# Fitting a helical minibinder to muconolactone delta-isomerase

A tryptophan projects from a helix of muconolactone delta-isomerase from Actinomycetes, offering a broad ring and a hydrogen-bond donor. The site continues from there across β-strands to loops and another helix. The binder is a helical miniprotein of 90 residues.

Target sequence: MRYMANSRIAEGVTPEQLTKFFDGNSVSTEAWELVRHRVVTEYAFKVGDVPGIVLFLEVNSPDEASDILNGLPAVQRGLLTFDLDPLGKTMRF

Starting binder: SLADRVVRALVDMVKDAVDYFKPGTYAGIILRFQVGTHYAILKEAAGEEGLRQFLDALKERAREKGKPEAVKVLEELKRKLIARFRRENQ

The two are predicted to dock like this:
């Protein structure tokens, strides 16, 4: 089953808090492991004034998707949340 | 080479964050997030030279777009991530 996870900045989080978290080395290793194991099959960064990322997950249940997202350091620290939507088949032209 | 293709693809992916960069806003944070997100891929697929090429290409994009504060952020990230790479490969 494929899921779309769309990030939001958690309520009350400031640019300074996010800058502190993203300075250096805090996120990339965990995200890369998800790509390596094909749990995250595709991702896109949101552009404009609203920062974020959209992840596409290939997992067996919504609970598995939630557990994976809740294990991400930015979520653990209360900086981001994700909205999770199950997806049907993709149409391509 | 594979390393060169990975670097070019990731520069293309992240250059939008350079183009939308505004210091002191949430949009200014996305550049740090996107660079940090790709560190592990660059380390594994392209090594230190690929990491340098990635950050240098983004700095050049920031200069082309007239964004000196993005250049400063990318210079800081380059120093921090190269130092991290070297610690991890000792």
């Amino acid at each position: 089953m494929r899921y779309m996870a769309n990030s939001r900045i958690a309520e009350g989080v400031t640019p300074e808090q996010l800058t502190k978290f993203f300075d250096g080395n805090s996120v990339s290793t965990e995200a890369w492991e998800l790509v390596r194991h094909r749990v995250v099959t595709e991702y896109a960064f949101k552009v404009g004034d609203v920062p974020g990322i959209v992840l596409f997950l290939e997992v067996n249940s919504p609970d598995e998707a939630s557990d994976i997202l809740n294990g991400l350091p930015a979520v653990q620290r209360g900086l981001l949340t994700f909205d999770l939507d199950p997806l049907g088949k993709t149409m391509r032209f | 080479s594979l390393a060169d293709r990975v670097v070019r693809a990731l520069v293309d992916m992240v250059k939008d964050a350079v183009d939308y960069f505004k210091p002191g806003t949430y949009a200014g944070i996305i550049l740090r997030f996107q660079v940090g997100t790709h560190y592990a891929i660059l380390k594994e697929a392209a090594g230190e030279e690929g990491l340098r090429q990635f950050l240098d290409a983004l700095k050049e994009r920031a200069r082309e777009k007239g964004k000196p504060e993005a250049v400063k952020v990318l210079e800081e990230l380059k120093r921090k991530l190269i130092a991290r790479f070297r610690r991890e490969n000792q």

All structures and outcomes here are computed, and none is measured in the laboratory. Each round makes substitutions in the working design, the best binder so far, and is compared with it.

## The second helix against the strands and Trp32

Round 1 changes Ile30 to Phe and Ala40 to Ile, both in the binder's second helix. The starting binder cannot be placed reliably, so the old contacts are unknown. Predicted binding is improved, and both substitutions are kept. Phe30 lies against target Ile9, Pro51 and Gly52, while Ile40 meets target Trp32. Added nonpolar surface probably helps, though neither substitution can be credited alone.

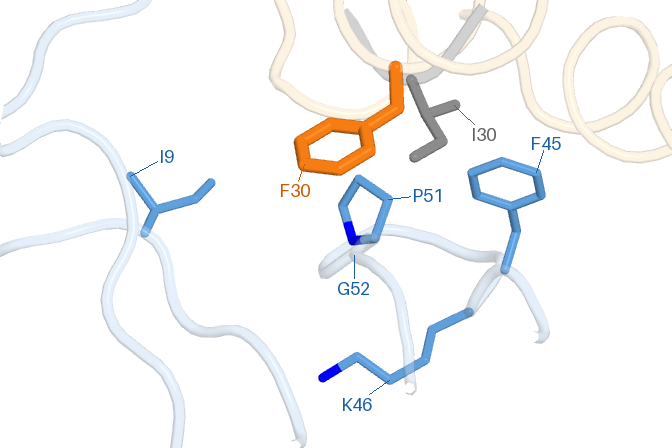
Ile30 to Phe near target Ile9, Pro51 and Gly52, with the old side chain gray, the new one orange and target residues blue. The close-ups each come from a single predicted structure, whose polar contacts are dashed; only those that persist from model to model count as bonds in the text.

Round 2 changes Thr37, which touches only target Phe45, to Phe. This improves predicted binding and is carried forward. The ring reaches target Ala31, Trp32, Tyr43, Phe45 and Ile53, apparently filling a hydrophobic pocket between helix and strands that threonine is too small to occupy.

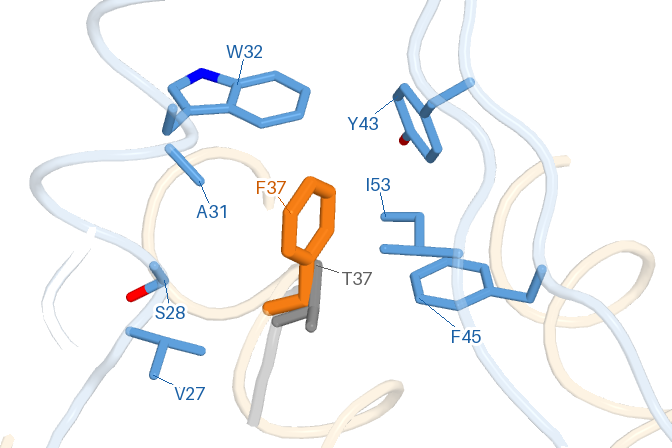
Thr37 to Phe among target Ala31, Trp32, Tyr43, Phe45 and Ile53.

In round 3, Ile40, resting on target Ser28 and Trp32, goes to Pro. Predicted binding is improved, so proline stays. It retains the Trp32 contact, and new hydrogen bonds join binder Gly36 and Lys80 to the backbones of target Ser28 and Asp23, respectively. Proline cannot donate the usual helical hydrogen bond to the carbonyl four residues earlier, which may free Gly36 to pair with the target.

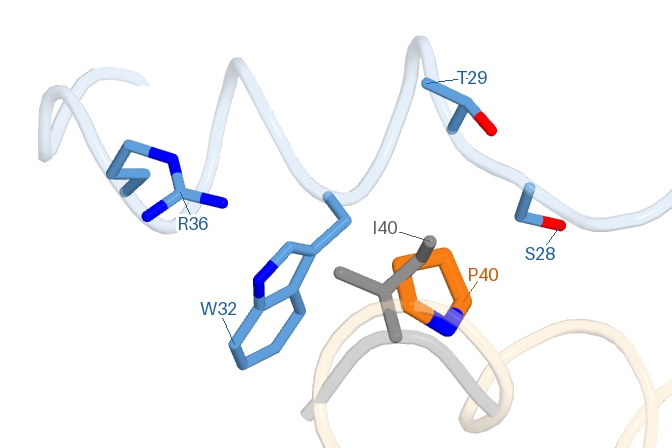
Ile40 to Pro beside target Ser28 and Trp32.

Round 4 combines Phe37 to Arg with Glu44 to Asp. Phe37 occupies the pocket, and Glu44 forms a salt bridge with target Arg36. Predicted binding is greatly reduced, and the pair is dropped. The model no longer settles on a trustworthy arrangement. Burying a charge at position 37 is the likely problem, but this round cannot separate the substitutions.

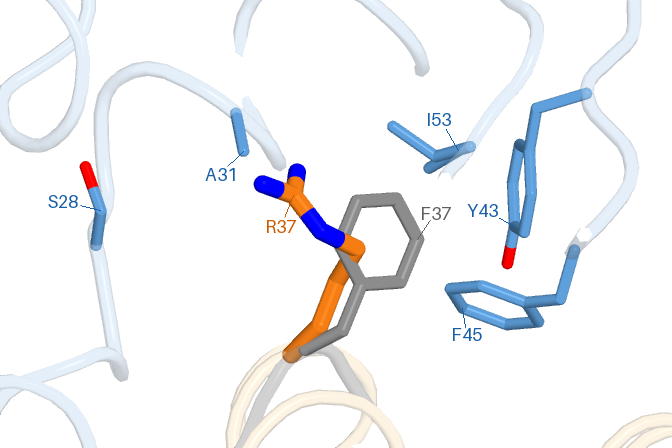
Phe37 to Arg with target Ala31, Tyr43, Phe45 and Ile53.

Round 5 makes Glu44 to Asp alone, shortening the partner of target Arg36. Predicted binding is essentially unchanged, and the working design keeps Glu44. Aspartate still makes the salt bridge, which points to binder Arg37 as the cause of the previous loss.

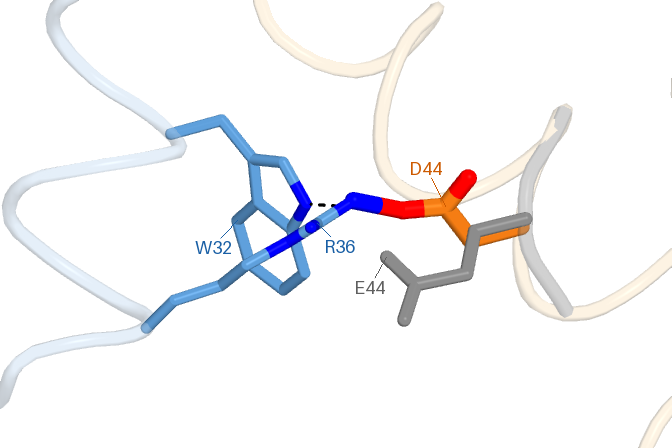
Glu44 to Asp beside target Trp32 and Arg36.

Round 6 takes Ile41, another neighbour of target Trp32, to Lys. With predicted binding about the same, Ile41 remains. Lysine also touches the tryptophan, presumably using its methylene groups while its charge stays in solvent.

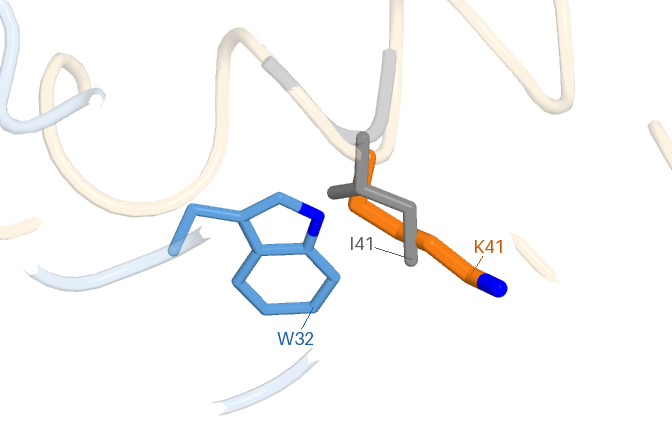
Ile41 to Lys against target Trp32.

## Along the binding face to Phe22 and Pro51

Round 7 pairs Arg32 to Tyr with Pro40 to Val. Arg32 lies on target Thr19 and Phe22, and Pro40 on target Trp32. The pair reduces predicted binding and is set aside. Both new residues keep those partners, and Val40 adds target Thr29, but the backbone bond from binder Gly36 to target Ser28 disappears. That fits the proposed role of proline without isolating it.

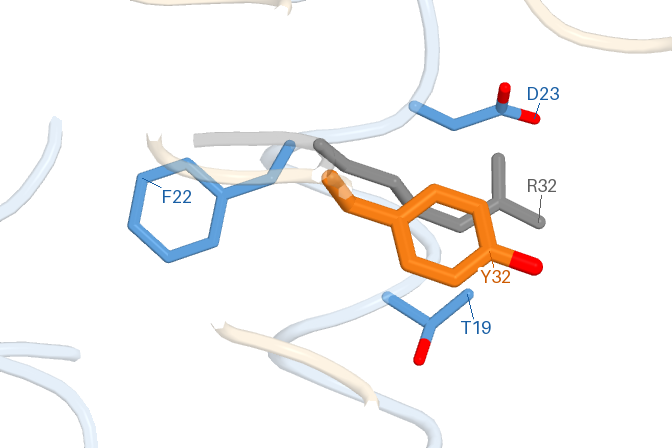
Arg32 to Tyr near target Thr19, Phe22 and Asp23.

Round 8 changes Phe30 to Tyr and Phe37 to Ala. The first ring contacts target Pro51 and Gly52, and the second fills the pocket. Predicted binding is sharply reduced, so both phenylalanines stay. Tyr30 hydrogen-bonds to the backbone of target Lys46 and Gly52, while Ala37 only grazes target Val27 and Phe45. An emptied pocket is a plausible cause, although the tyrosine may contribute.

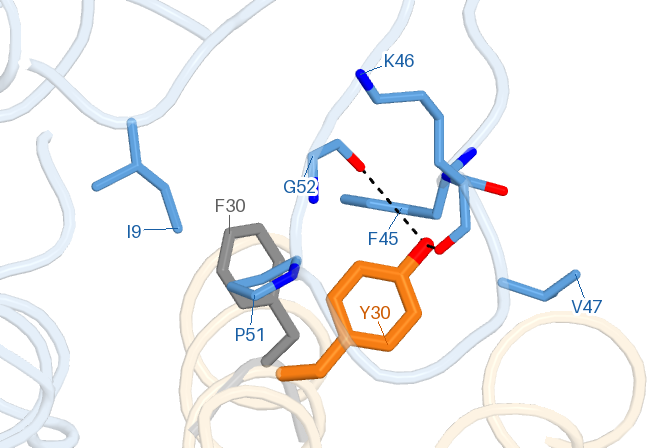
Phe30 to Tyr among target Phe45, Lys46, Pro51 and Gly52.

Round 9 starts from the same contacts and changes Phe30 to His and Phe37 to Ser. The reduction in predicted binding is again large, and neither is kept. His30 bonds to the backbone of target Lys46 and Val50, and Ser37 reaches only target Phe45. New polar contacts seem not to repay the lost hydrophobic burial, though each position's share is unknown.

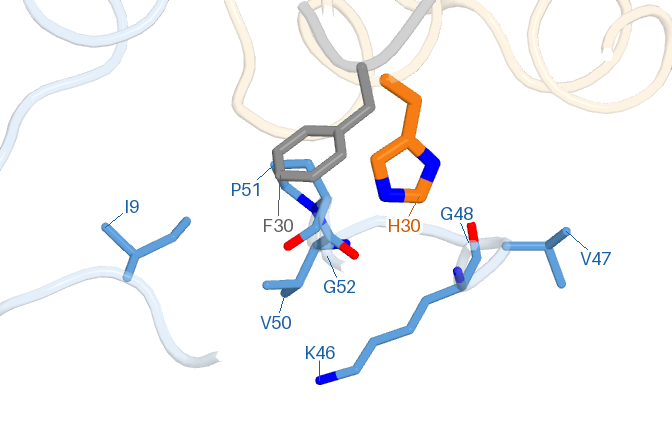
Phe30 to His near target Lys46, Val47, Val50 and Pro51.

Round 10 brings Ile29 to Asn and Arg32 to Pro. Ile29 touches Pro15, Leu18, Thr19 and Phe22 on a target helix, sharing the latter two with binder Arg32. Predicted binding hardly moves, and the working design stands. Asn29 hydrogen-bonds to target Thr19 and the Pro15 backbone, while Pro32 retains target Phe22. Either both substitutions are tolerated or their effects offset each other.

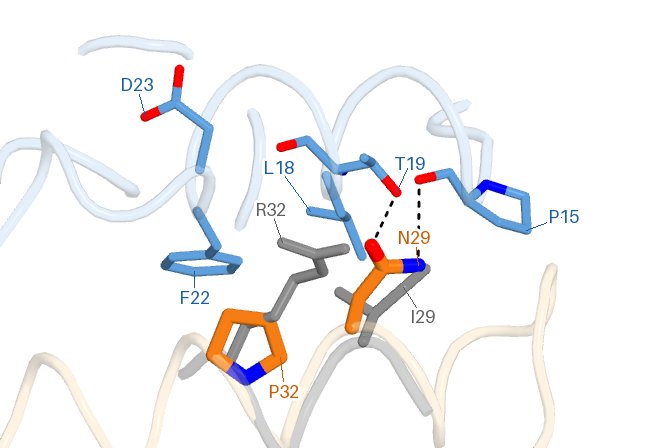
Ile29 to Asn and Arg32 to Pro along target Pro15, Leu18, Thr19 and Phe22.

## The Val47 loop and the neighbouring helix

In round 11, Phe30, still against target Pro51 and Gly52, goes to Ile. This leaves predicted binding effectively unchanged and is not adopted. Isoleucine keeps Pro51 and trades Gly52 for target Val47, suggesting that a nonpolar side chain here need not be aromatic.

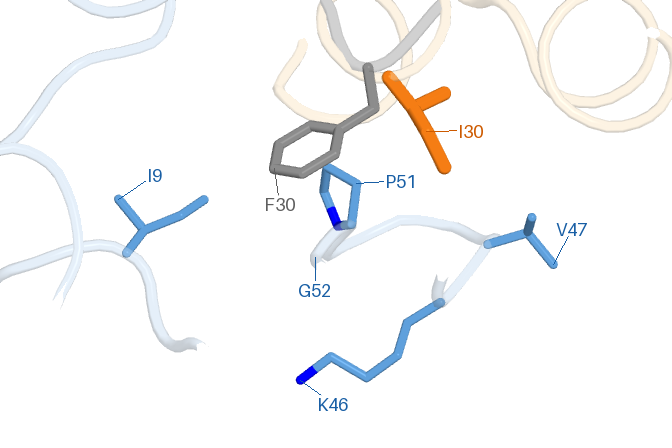
Phe30 to Ile beside target Val47, Pro51 and Gly52.

Round 12 changes Tyr20 to Arg in the binder's first helix and Gln34 to Phe in its second. Tyr20 covers target Val47 and Gly48, and Gln34 touches target Phe45. There is no appreciable change in predicted binding, and neither is retained. Arg20 still reaches Val47 and Phe34 finds only Phe45, so the pair may simply recreate much the same packing.

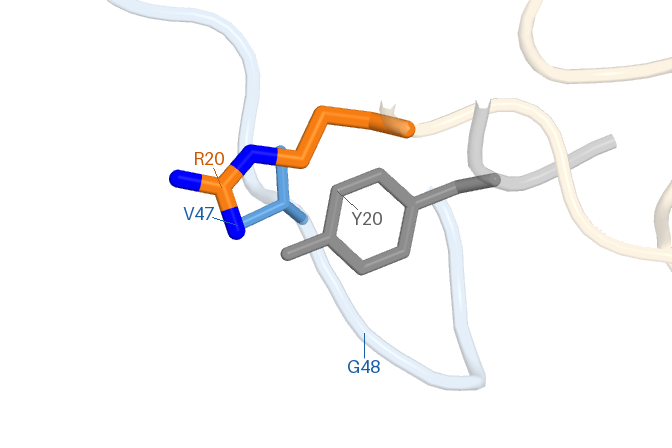
Tyr20 to Arg over target Val47 and Gly48.

Round 13 takes Phe30, the partner of target Pro51 and Gly52, to Leu. Predicted binding is improved, and Leu30 enters the working design. It contacts target Phe45, Val47 and Pro51, while binder Arg32 gains a hydrogen bond to the backbone of target Phe22. Leucine reaches Phe45 where isoleucine does not, so its shape may fit these surroundings better.

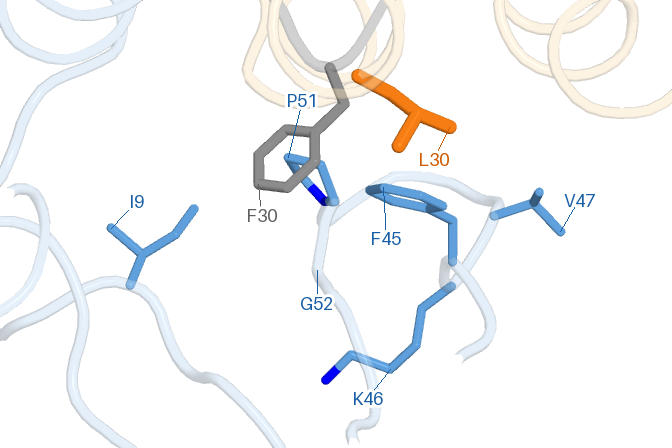
Phe30 to Leu among target Phe45, Val47 and Pro51.

Round 14 changes Ile29 to Ala and returns Leu30 to Phe. Ile29 lies against target Leu18, Thr19 and Phe22, and Leu30 against target Phe45, Val47 and Pro51. Together they improve predicted binding, and both go forward. Ala29 keeps Leu18 and Thr19 but releases Phe22, which binder Phe30 now touches along with target Ile9, Pro51 and Gly52. Only Ala29 distinguishes this binder from that of round 3, so it accounts for the gain over that design, perhaps by letting the neighbouring ring seat more deeply.

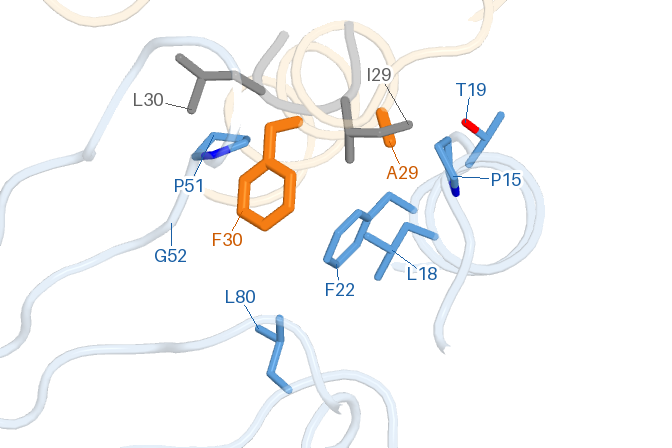
Leu30 to Phe and Ile29 to Ala near target Leu18, Thr19, Phe22 and Pro51.

## The flanking helices and the strands between them

Round 15 combines Arg32 to Tyr with Ile41 to Met. Arg32 rests on target Thr19 and Phe22, and Ile41 on target Trp32. Predicted binding is improved, and the working design takes both. Tyr32 extends its contacts to target Asp23, Met41 stays on Trp32, and binder Glu44 gains a hydrogen bond to that tryptophan. Either substitution could be responsible. Since Tyr32 is compatible with a gain here, Val40 becomes the likelier culprit in round 7, although the backgrounds differ.

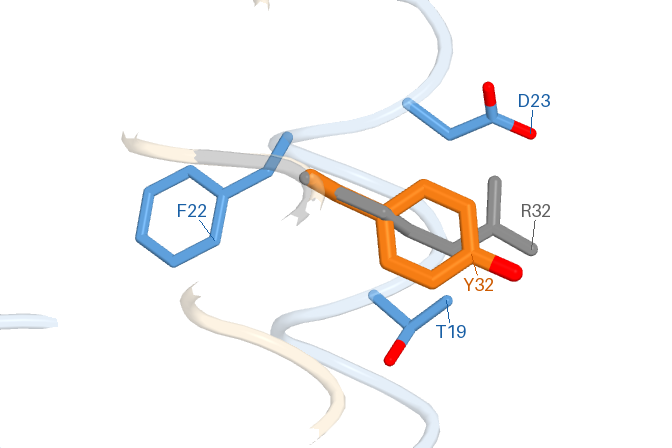
Arg32 to Tyr against target Thr19, Phe22 and Asp23.

Round 16 changes Tyr26 to Arg. The tyrosine nestles among target Ile9, Thr14, Pro15, Leu18 and Pro51 and hydrogen-bonds to the backbone of target Val13. Predicted binding is reduced, so Tyr26 stays. Arginine keeps only Ile9 and Pro51. A flexible, charged chain probably cannot replace a ring that both fills this niche and positions a hydroxyl.

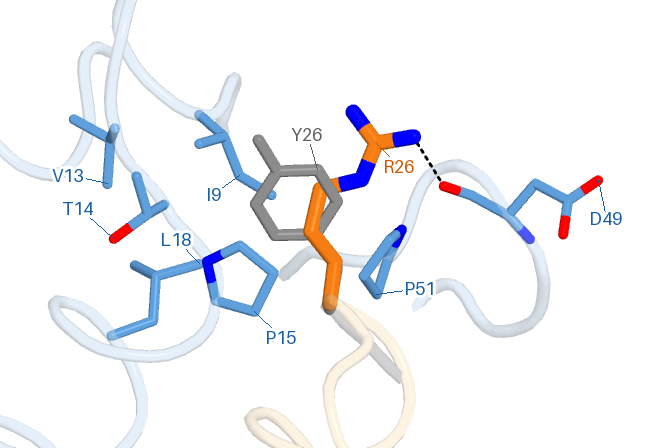
Tyr26 to Arg among target Ile9, Val13, Pro15, Leu18 and Pro51.

In round 17, Phe30, now surrounded by target Phe22, Phe45, Pro51 and Gly52, goes to Arg. Predicted binding falls steeply, and the substitution is discarded. Arginine lies along the target loop, bonding to the backbone of Lys46 and Gly48, and touches neither target phenylalanine. As with tyrosine and histidine here, backbone hydrogen bonds appear a poor exchange for nonpolar packing.

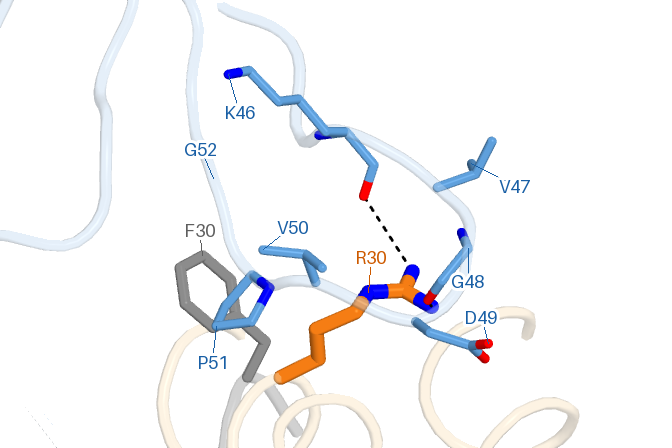
Phe30 to Arg beside target Lys46, Val47, Gly48 and Pro51.

Round 18 changes Ala29, which sits against target Leu18 and Thr19, to His. The result is greatly reduced predicted binding, and alanine remains. Histidine bonds to the backbone of both residues and touches target Phe22, which loses its contact with binder Phe30. Because isoleucine and asparagine are accommodated in earlier backgrounds, the trouble may be the rigid ring wedged between the helices.

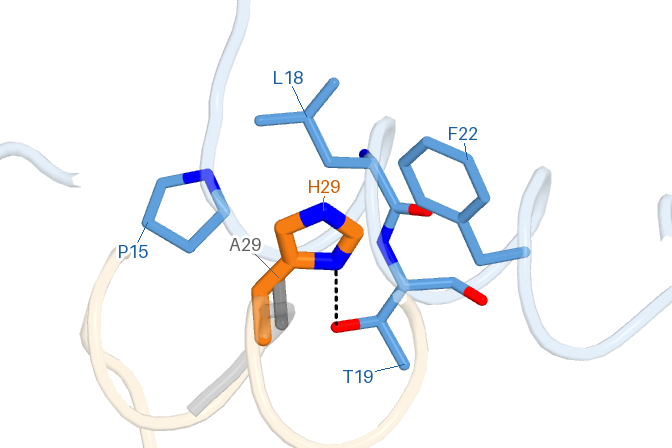
Ala29 to His against target Leu18, Thr19 and Phe22.

Round 19 takes Phe37, enclosed by target Ala31, Tyr43, Phe45 and Ile53, to Trp. Predicted binding is practically unchanged, and Phe37 stays. Tryptophan keeps those partners and adds target Leu55, while binder Phe30 loses target Phe45. The pocket seems to accept a larger ring without net benefit.

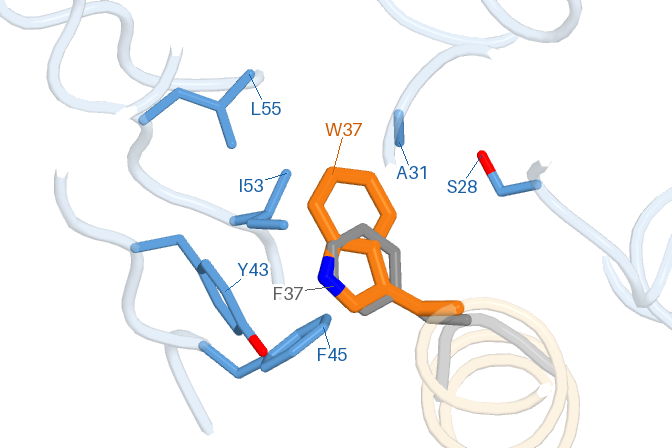
Phe37 to Trp among target Ala31, Tyr43, Phe45, Ile53 and Leu55.

## The whole interface

The best design overall comes from round 15. It differs from the start by Ala29, Phe30, Tyr32, Phe37, Pro40 and Met41, with greatly improved predicted binding and a confidently modelled interface.

Final binder: SLADRVVRALVDMVKDAVDYFKPGTYAGAFLYFQVGFHYPMLKEAAGEEGLRQFLDALKERAREKGKPEAVKVLEELKRKLIARFRRENQ

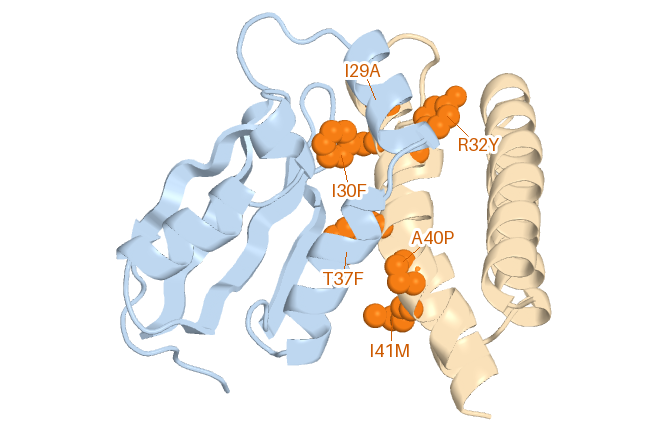
The final complex, with the target pale blue, the binder pale orange and side chains that differ from the start as orange spheres.

The predictions favor a binder that lays one largely hydrophobic helix across the target's strands. Position 37 wants a large aromatic, Phe or Trp, for the pocket beside target Tyr43 and Phe45. Position 30 wants a nonpolar side chain matched to its neighbour: Leu leads beside Ile29, but Phe with a small Ala29 is the best pairing tried. Tyrosine suits position 26, where it supplies both packing and a hydrogen bond.

Around target Trp32, the predictions favor Pro40, accept varied side chains at 41, and allow either acid at 44 opposite target Arg36. Tyr32 and Met41 are supported only as a pair. Binder Met13, Phe33, His38 and Lys80 also contact the target, but their preferences are untested. The things to avoid are arginine at 26, 30 or 37, histidine at 29, and a polar ring at 30 combined with a small residue at 37.